How does a nanobody hold a site that is part helix and part loop? The helices offer greasy side chains bordered by charges, while the loops expose backbone groups that trade away water only for a well-placed partner. That is the problem posed by our target, a homeodomain-like domain-containing protein from Hymenobacter.

Here is the target sequence: MVLTKSVHPDPGMEPLTREQQIEALRKNLTVADQEKICARHHIGRATYYRIIQAFDLKNKVMLDIVQLAEANKQAADQRAEQAAASLKKLL

And here is the starting nanobody: DVQLQASGGGSVQAGGSLRLSCVASQNISSFLAMGWYRQVPGSQRERVALIQLLGEKYAGSVEGRFTISRDNAKNSIYLQMNNLKPEDSAVYYCRALYSSNYWGQGTQVTVSS

Modelled complex:
């Protein structure tokens, strides 16, 4: 069977570009998080950004960054869910 | 050049479960995305599940029933398919996005009522 490349109009299921995934990652990280990672791995700020841009999950620093961003996202989602539940009780 | 080998298809009664596996020839840690697609004869290939840097996405028709996961140590992704329905019958393909799009060979899933 010959596999063909095609673009499907399937909203929400299109893979994010590299740049979009990096942007999503950065939205879930703070300056304090950056400082923590840099201190832990003995790297500078420029190296921190270079590692993110390289987008290489074999890099242990990159894995640490992704895990922290994922944890932050999960915590933020949980807080939003709890806030929505509290609002419903008042109404 | 990435080679993908999909497996785990088979026949099952409605309500049953199957687990698909896809093994990559390279370390999947550097891939931008991986996922599962399916196709029935006469239809376009449809997206089923996608795994990326920060999360997973599912087609609405499989949400809550299917789970995509990844094991970097085994260079593999999986699709756990629960509560299978006859309309889930299809050839399932794994896909990797790295420097280009790479596709595995299909594995047939047949769900009988």
């Amino acid at each position: 069977m010959v596999l063909t490349k095609s673009v499907h109009p399937d909203p929400g299921m299109e893979p994010l570009t590299r740049e979009q995934q990096i942007e999503a990652l950065r939205k879930n990280l703070t300056v304090a998080d950056q400082e923590k990672i840099c201190a832990r791995h003995h790297i500078g700020r420029a190296t921190y950004y270079r590692i993110i841009q390289a987008f290489d999950l074999k890099n242990k620093v990159m894995l640490d960054i992704v895990q922290l961003a994922e944890a932050n996202k999960q915590a933020a989602d949980q807080r939003a869910e709890q806030a929505a539940a509290s609002l419903k009780k008042l109404l | 050049d990435v080679q993908l080998q999909a497996s785990g298809g088979g026949s099952v009664q409605a309500g049953g479960s199957l687990r698909l596996s896809c093994v990559a020839s390279q370390n999947i840690s550097s891939f931008l995305a991986m996922g599962w697609y399916r196709q029935v004869p006469g239809s376009q290939r449809e997206r089923v599940a996608l795994i990326q840097l920060l999360g997973e996405k599912y087609a609405g028709s499989v949400e809550g029933r299917f789970t995509i996961s990844r094991d970097n140590a085994k260079n593999s992704i999986y699709l756990q398919m629960n509560n299978l329905k006859p309309e889930d019958s299809a050839v399932y393909y794994c896909r990797a996005l790295y420097s280009s799009n790479y596709w595995g060979q299909g594995t047939q899933v047949t769900v009988s009522s």

Numbering is sequential along each chain, not by an antibody scheme. Every structure and every effect on binding here is a computational prediction, and none is measured.

At the start, the binder's CDR1 lies along the target loop from F55 to K58. CDR2 sets two leucines against the helices, and several binder residues gather around the target's P15. Each round modifies the best design so far, which we call the reference.

We begin with Y58W in CDR2, where the tyrosine has no steady contact with the target. The predicted verdict is a loss. The variant has no reliable placement on the target, and with no contact to lose, the interface offers little explanation.

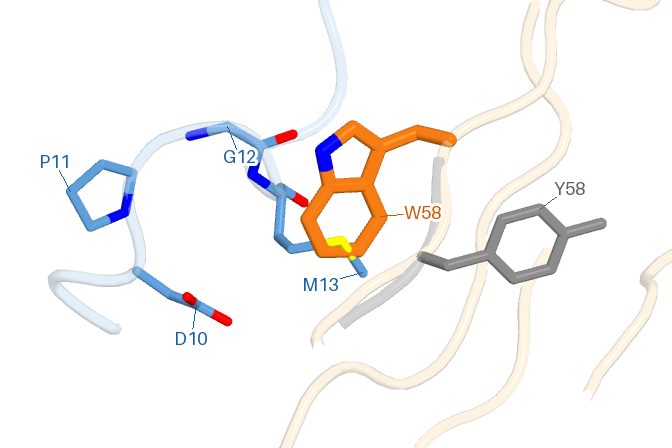
Y58W laid onto the earlier pose near target D10, P11, G12 and M13, with the old side chain gray, the new one orange and the target's residues blue. Here and below, any dashes link polar atoms that lie close in one sampled model; the discussion ignores those that don't recur across predictions.

Next comes S30R+L54N. The binder's S30, in CDR1, grazes target F55, while its L54, in CDR2, rests on target A24, L25, A69 and E70. The pair probably impairs binding. No convincing complex emerges. A polar amide may suit that largely hydrophobic patch poorly, but the arginine could also be responsible.

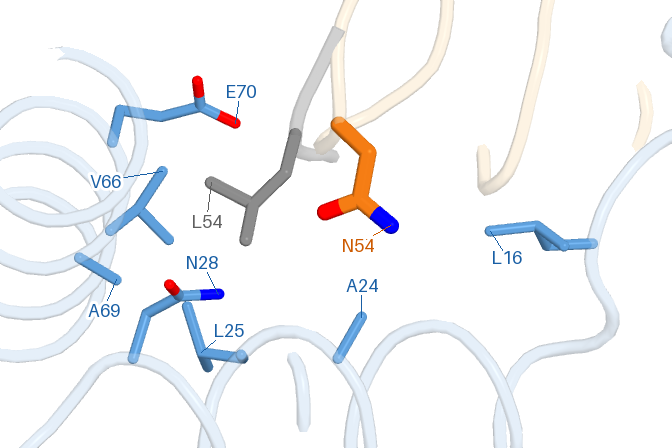
L54N among target A24, L25, N28, V66, A69 and E70.

Round three is S30N, replacing that same serine at the edge of target F55. Against the reference, this variant wins on predicted affinity. The asparagine lies against target D56, and binder L54 picks up target K73. A slightly longer polar side chain plausibly reaches the loop better. S30N is carried forward.

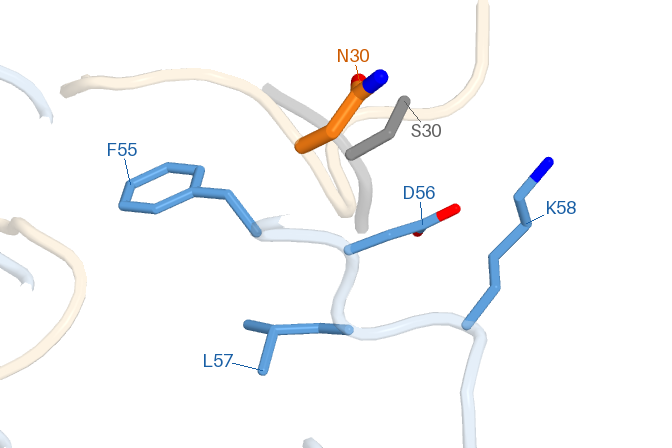
S30N beside target F55, D56, L57 and K58.

Now Q52T, in CDR2. The glutamine hydrogen-bonds to the backbone of target L16 and leans on L16 and Q21. Relative to the reference, the substitution greatly weakens the modelled association. The binder finds no dependable pose, perhaps because threonine is too short to bring its polar group to that backbone.

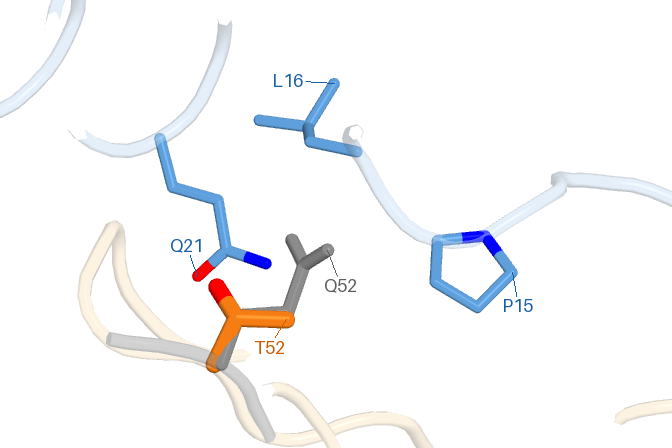
Q52T laid onto the earlier pose, with target P15, L16 and Q21.

Round five is L50F+L97Y. These leucines, in CDR2 and CDR3 respectively, both touch target P15. In the prediction, the variant looks like a better binder than the reference. Binder F50 now spans target M13, E14 and P15, and Y97 stays on P15. Aromatic faces pack well against proline, which may be the reason, though we cannot divide the credit between them. Both join S30N in the reference.

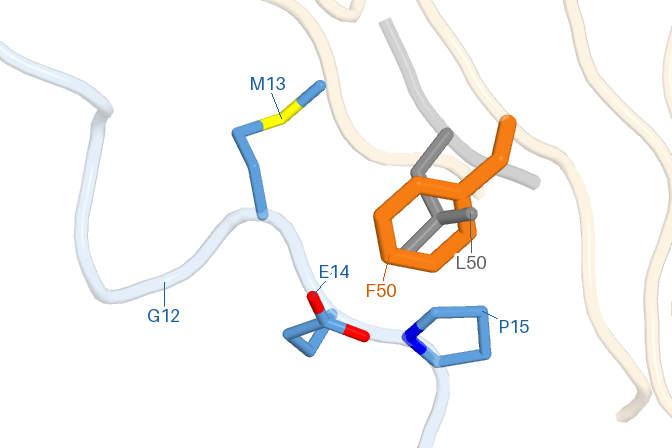
L50F alongside target G12, M13, E14 and P15.

We turn to Y58M, with the tyrosine now just brushing target M13. The computed verdict is a loss. Methionine brushes M13 too, but over in CDR1, binder S29 loses its backbone hydrogen bond with target L57, and binder N30 leaves target D56. The tyrosine may help support the binding geometry indirectly.

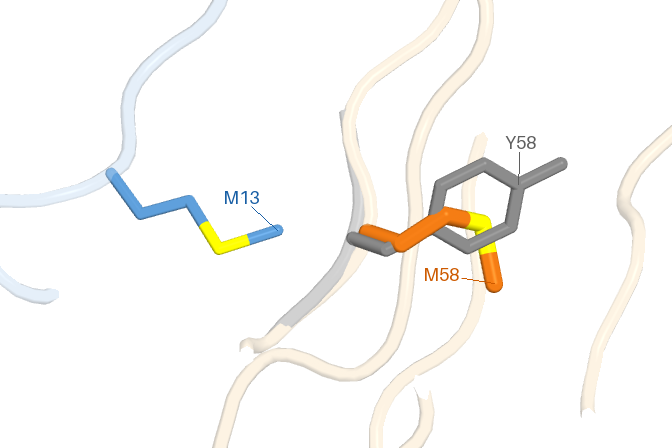
Y58M near target M13, with the old binder laid onto the new pose.

Round seven is L32I+G55Q. The binder's L32, in CDR1, sits against target T17 and R18 and hydrogen-bonds through its backbone to Q21. Its G55, in CDR2, only skims target E70. Together the substitutions probably impair binding severely. The complex can no longer be placed with confidence. Isoleucine branches close to the backbone, and glutamine lacks glycine's freedom to turn, so either might distort its loop.

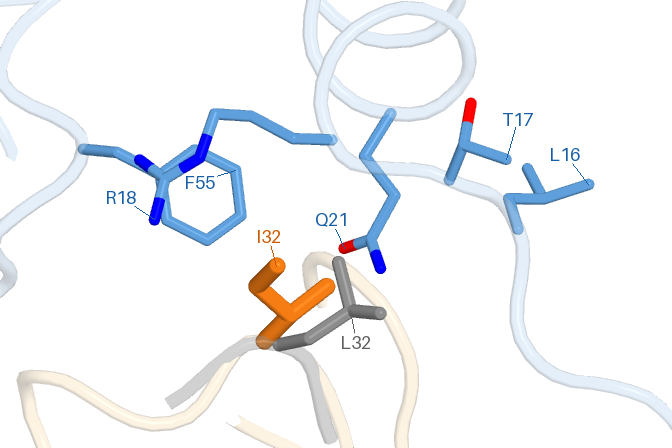
L32I laid onto the earlier pose, with target L16, T17, R18, Q21 and F55.

Now K57N, in CDR2, where the lysine makes glancing contact with target G12 and M13. Against the reference, the variant loses heavily on predicted affinity. Yet the asparagine settles against M13, and binder L54 merely trades target K73 for L25. These contacts do not account for so large a drop.

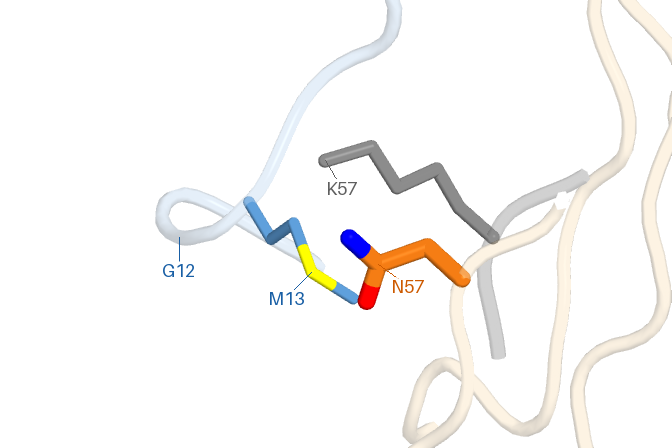
K57N next to target G12 and M13.

Round nine is N27P, in CDR1, where the asparagine lies against target K58. Relative to the reference, it weakens the predicted association. The proline makes no lasting contact. Binder L54 gains target L25, but binder S29 loses its hydrogen bonds to target D56 and L57, and binder N30 comes off D56. Proline's constrained backbone may pull CDR1 out of register.

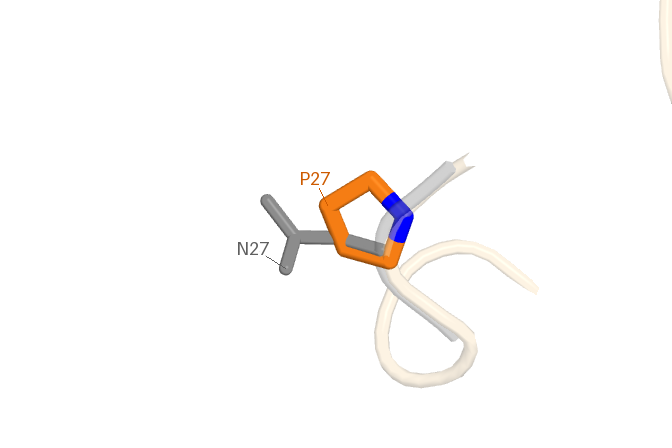
N27P, with the old binder laid onto the new pose and no target residue close enough to draw.

With Y58E, we again replace the tyrosine at the fringe of target M13. The variant looks, computationally, like a far worse binder than the reference. It has no credible pose. A negative charge near target E14 might add to the trouble, but tryptophan and methionine also fall short, which suggests a role for tyrosine that its sparse contacts do not reveal.

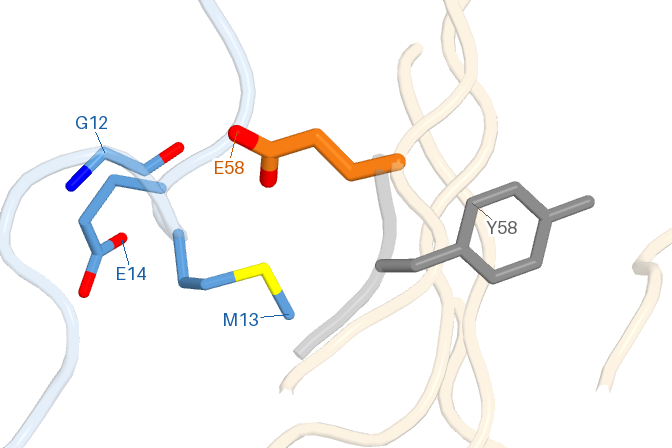
Y58E laid onto the earlier pose, with target G12, M13 and E14.

Round eleven is N30S+Q52R. The binder's N30 rests on target D56, and its Q52 bonds to the backbone of target L16 while touching Q21. The predicted verdict is a large loss. No trustworthy arrangement of the two proteins results. We have undone an earlier gain and replaced a hydrogen-bonding residue at once, so this round cannot apportion the damage.

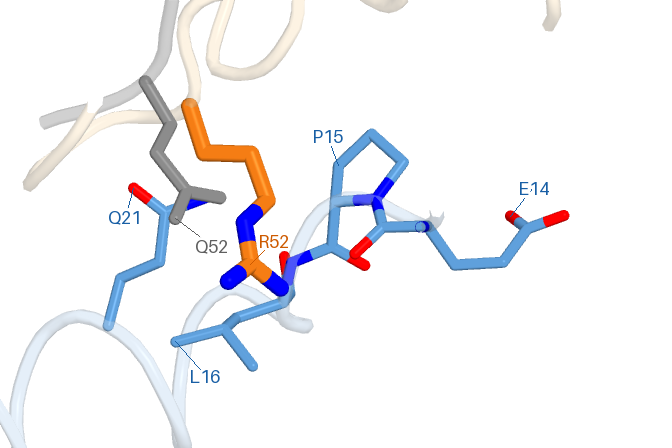
Q52R laid onto the earlier pose, with target E14, P15, L16 and Q21.

Next is L53G, in CDR2. This leucine nestles among target Q21, L25, F55, L57, M62 and V66, and its backbone hydrogen-bonds to Q21. The substitution probably impairs binding drastically. The model cannot settle on a pose. Glycine would leave that hydrophobic pocket empty and loosen the loop, so the leucine appears to be an anchor.

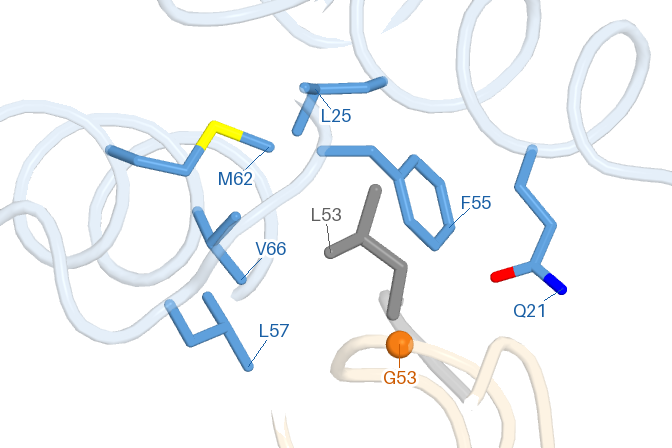
L53G laid onto the earlier pose, amid target Q21, L25, F55, L57, M62 and V66.

Round thirteen takes Q52R alone, replacing the glutamine that reaches the backbone of target L16 and touches Q21. Against the reference, it loses by a wide margin on computed affinity. Again there is no reliable pose, so the arginine is enough to do this even with binder N30 in place. It can donate hydrogen bonds, but is likely too long or too highly charged for this spot.

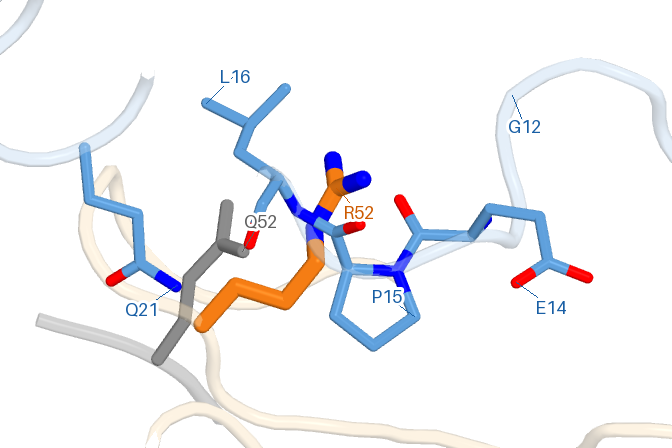
Q52R laid onto the earlier pose, with target G12, E14, P15, L16 and Q21.

Then Q52M, at the same contact with target L16 and Q21. Relative to the reference, it sharply weakens the expected association. This variant also lacks a convincing placement. Methionine has roughly glutamine's reach but no amide. Taken with threonine and arginine, it suggests that the position needs both the length and the neutral hydrogen-bonding tip.

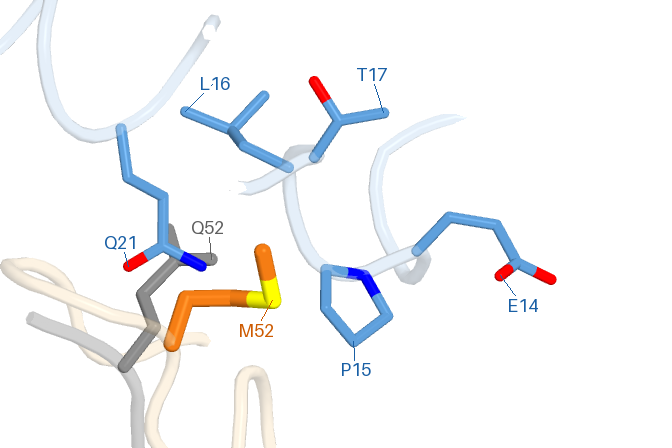
Q52M laid onto the earlier pose, with target E14, P15, L16, T17 and Q21.

Round fifteen is S29W, in CDR1. The serine hydrogen-bonds to target D56, pairs backbone to backbone with L57, and lies against L57 and K58. As modelled, the variant looks like a worse binder than the reference. Tryptophan still touches L57 and K58, but both hydrogen bonds vanish. Binder N30 loses target D56, and binder L54 shifts from target K73 to L25. A bulky, greasy side chain probably prevents the two loops from pairing closely.

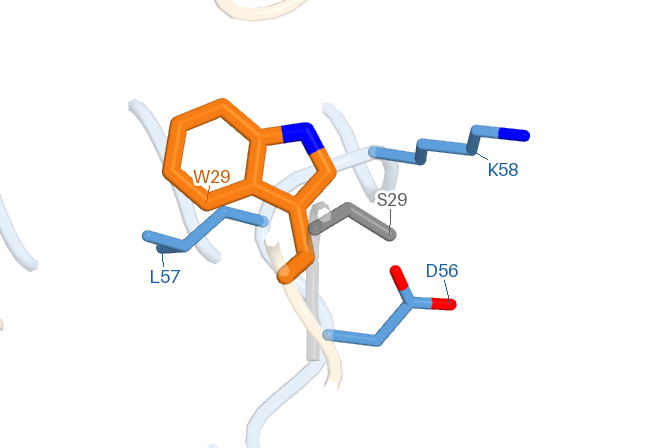
S29W against target D56, L57 and K58.

Now N27S, replacing the asparagine that rests on target K58. The computed verdict is a gain. Serine only grazes K58, and binder L54 exchanges target K73 for L25, a shift also seen in losing variants. The contacts give no clear reason, though a small side chain may let CDR1 sit more comfortably. N27S enters the reference.

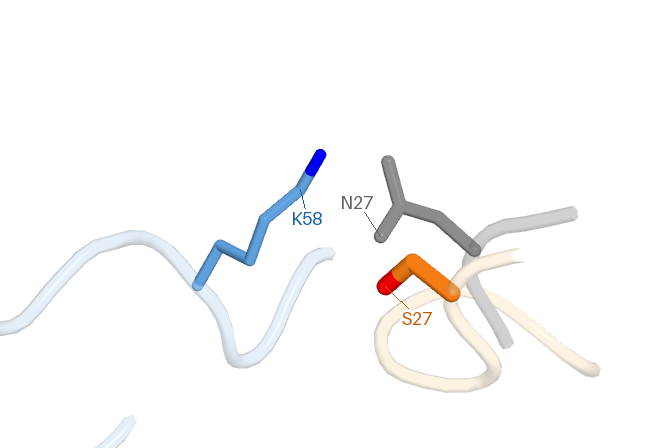
N27S near target K58.

Round seventeen is S27K, at that light contact with target K58. It probably impairs binding a great deal. The lysine finds no steady partner, and binder S29 loses its hydrogen bonds to target D56 and L57 along with its packing on L57. A new salt bridge from the binder's framework R70 to target E70 does not compensate. Repulsion from K58 may displace CDR1, disturbing the same pairing that proline does.

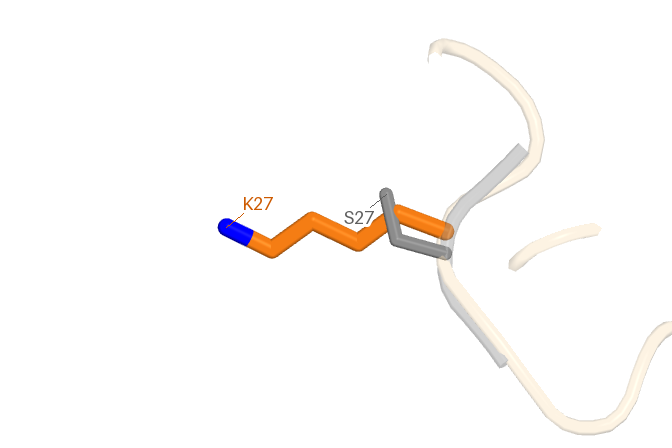
S27K, with the old binder laid onto the new pose and no target residue within drawing range.

Round eighteen is S29L+L54S. The binder's S29 bonds to target D56 and L57 and touches K58, while its L54 covers target L25, A69 and E70. Against the reference, the variant loses badly on predicted affinity. No dependable complex forms in the model. The pair removes a hydroxyl from a polar contact and a leucine from a greasy one, and either could be costly.

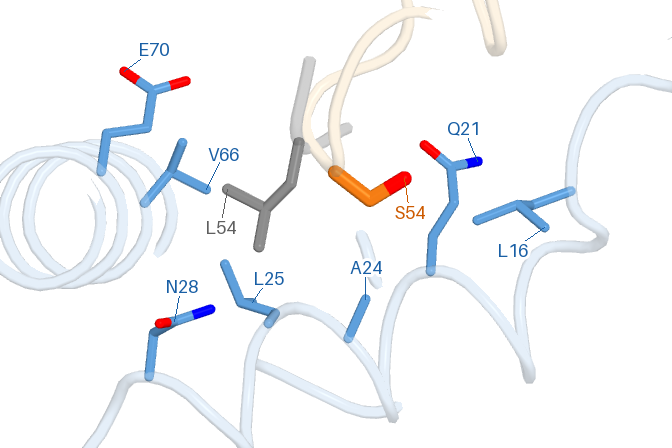
L54S among target L16, Q21, A24, L25, N28, V66 and E70.

The best design overall carries N27S+S30N+L50F+L97Y. It is predicted to bind far better than the start, with moderate confidence in the modelled interface.

Here is its sequence: DVQLQASGGGSVQAGGSLRLSCVASQSISNFLAMGWYRQVPGSQRERVAFIQLLGEKYAGSVEGRFTISRDNAKNSIYLQMNNLKPEDSAVYYCRAYYSSNYWGQGTQVTVSS

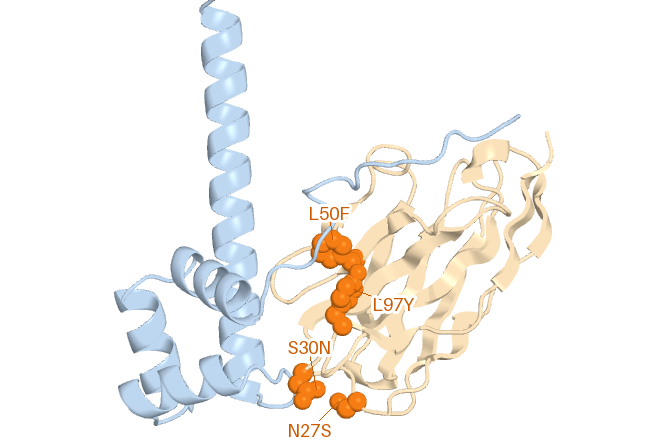
The whole final complex, with the target pale blue, the binder pale orange and the side chains that differ from the start as orange spheres.

So what does this target want? At the centre, the predictions favor binder L53 filling the pocket of target L25, F55, L57, M62 and V66, with binder Q52 bonded to the backbone of target L16. Binder L32 and L54 flank them and seem best kept as leucines, although they are only ever changed alongside another position.

Around target P15, the predictions favor the aromatic pair F50 and Y97, while the binder's framework R47 bonds to the backbone of target M13 and forms a salt bridge with E14. Along the target loop from D56 to K58, they favor small, neutral, polar binder residues: serine at 27 and 29, and asparagine at 30.

They argue against proline or lysine at binder position 27, bulk at 29, emptying the pocket at 53, and every replacement tried for Q52. They also favor keeping binder K57 and Y58, whose replacements fare worse even though both hardly touch the target.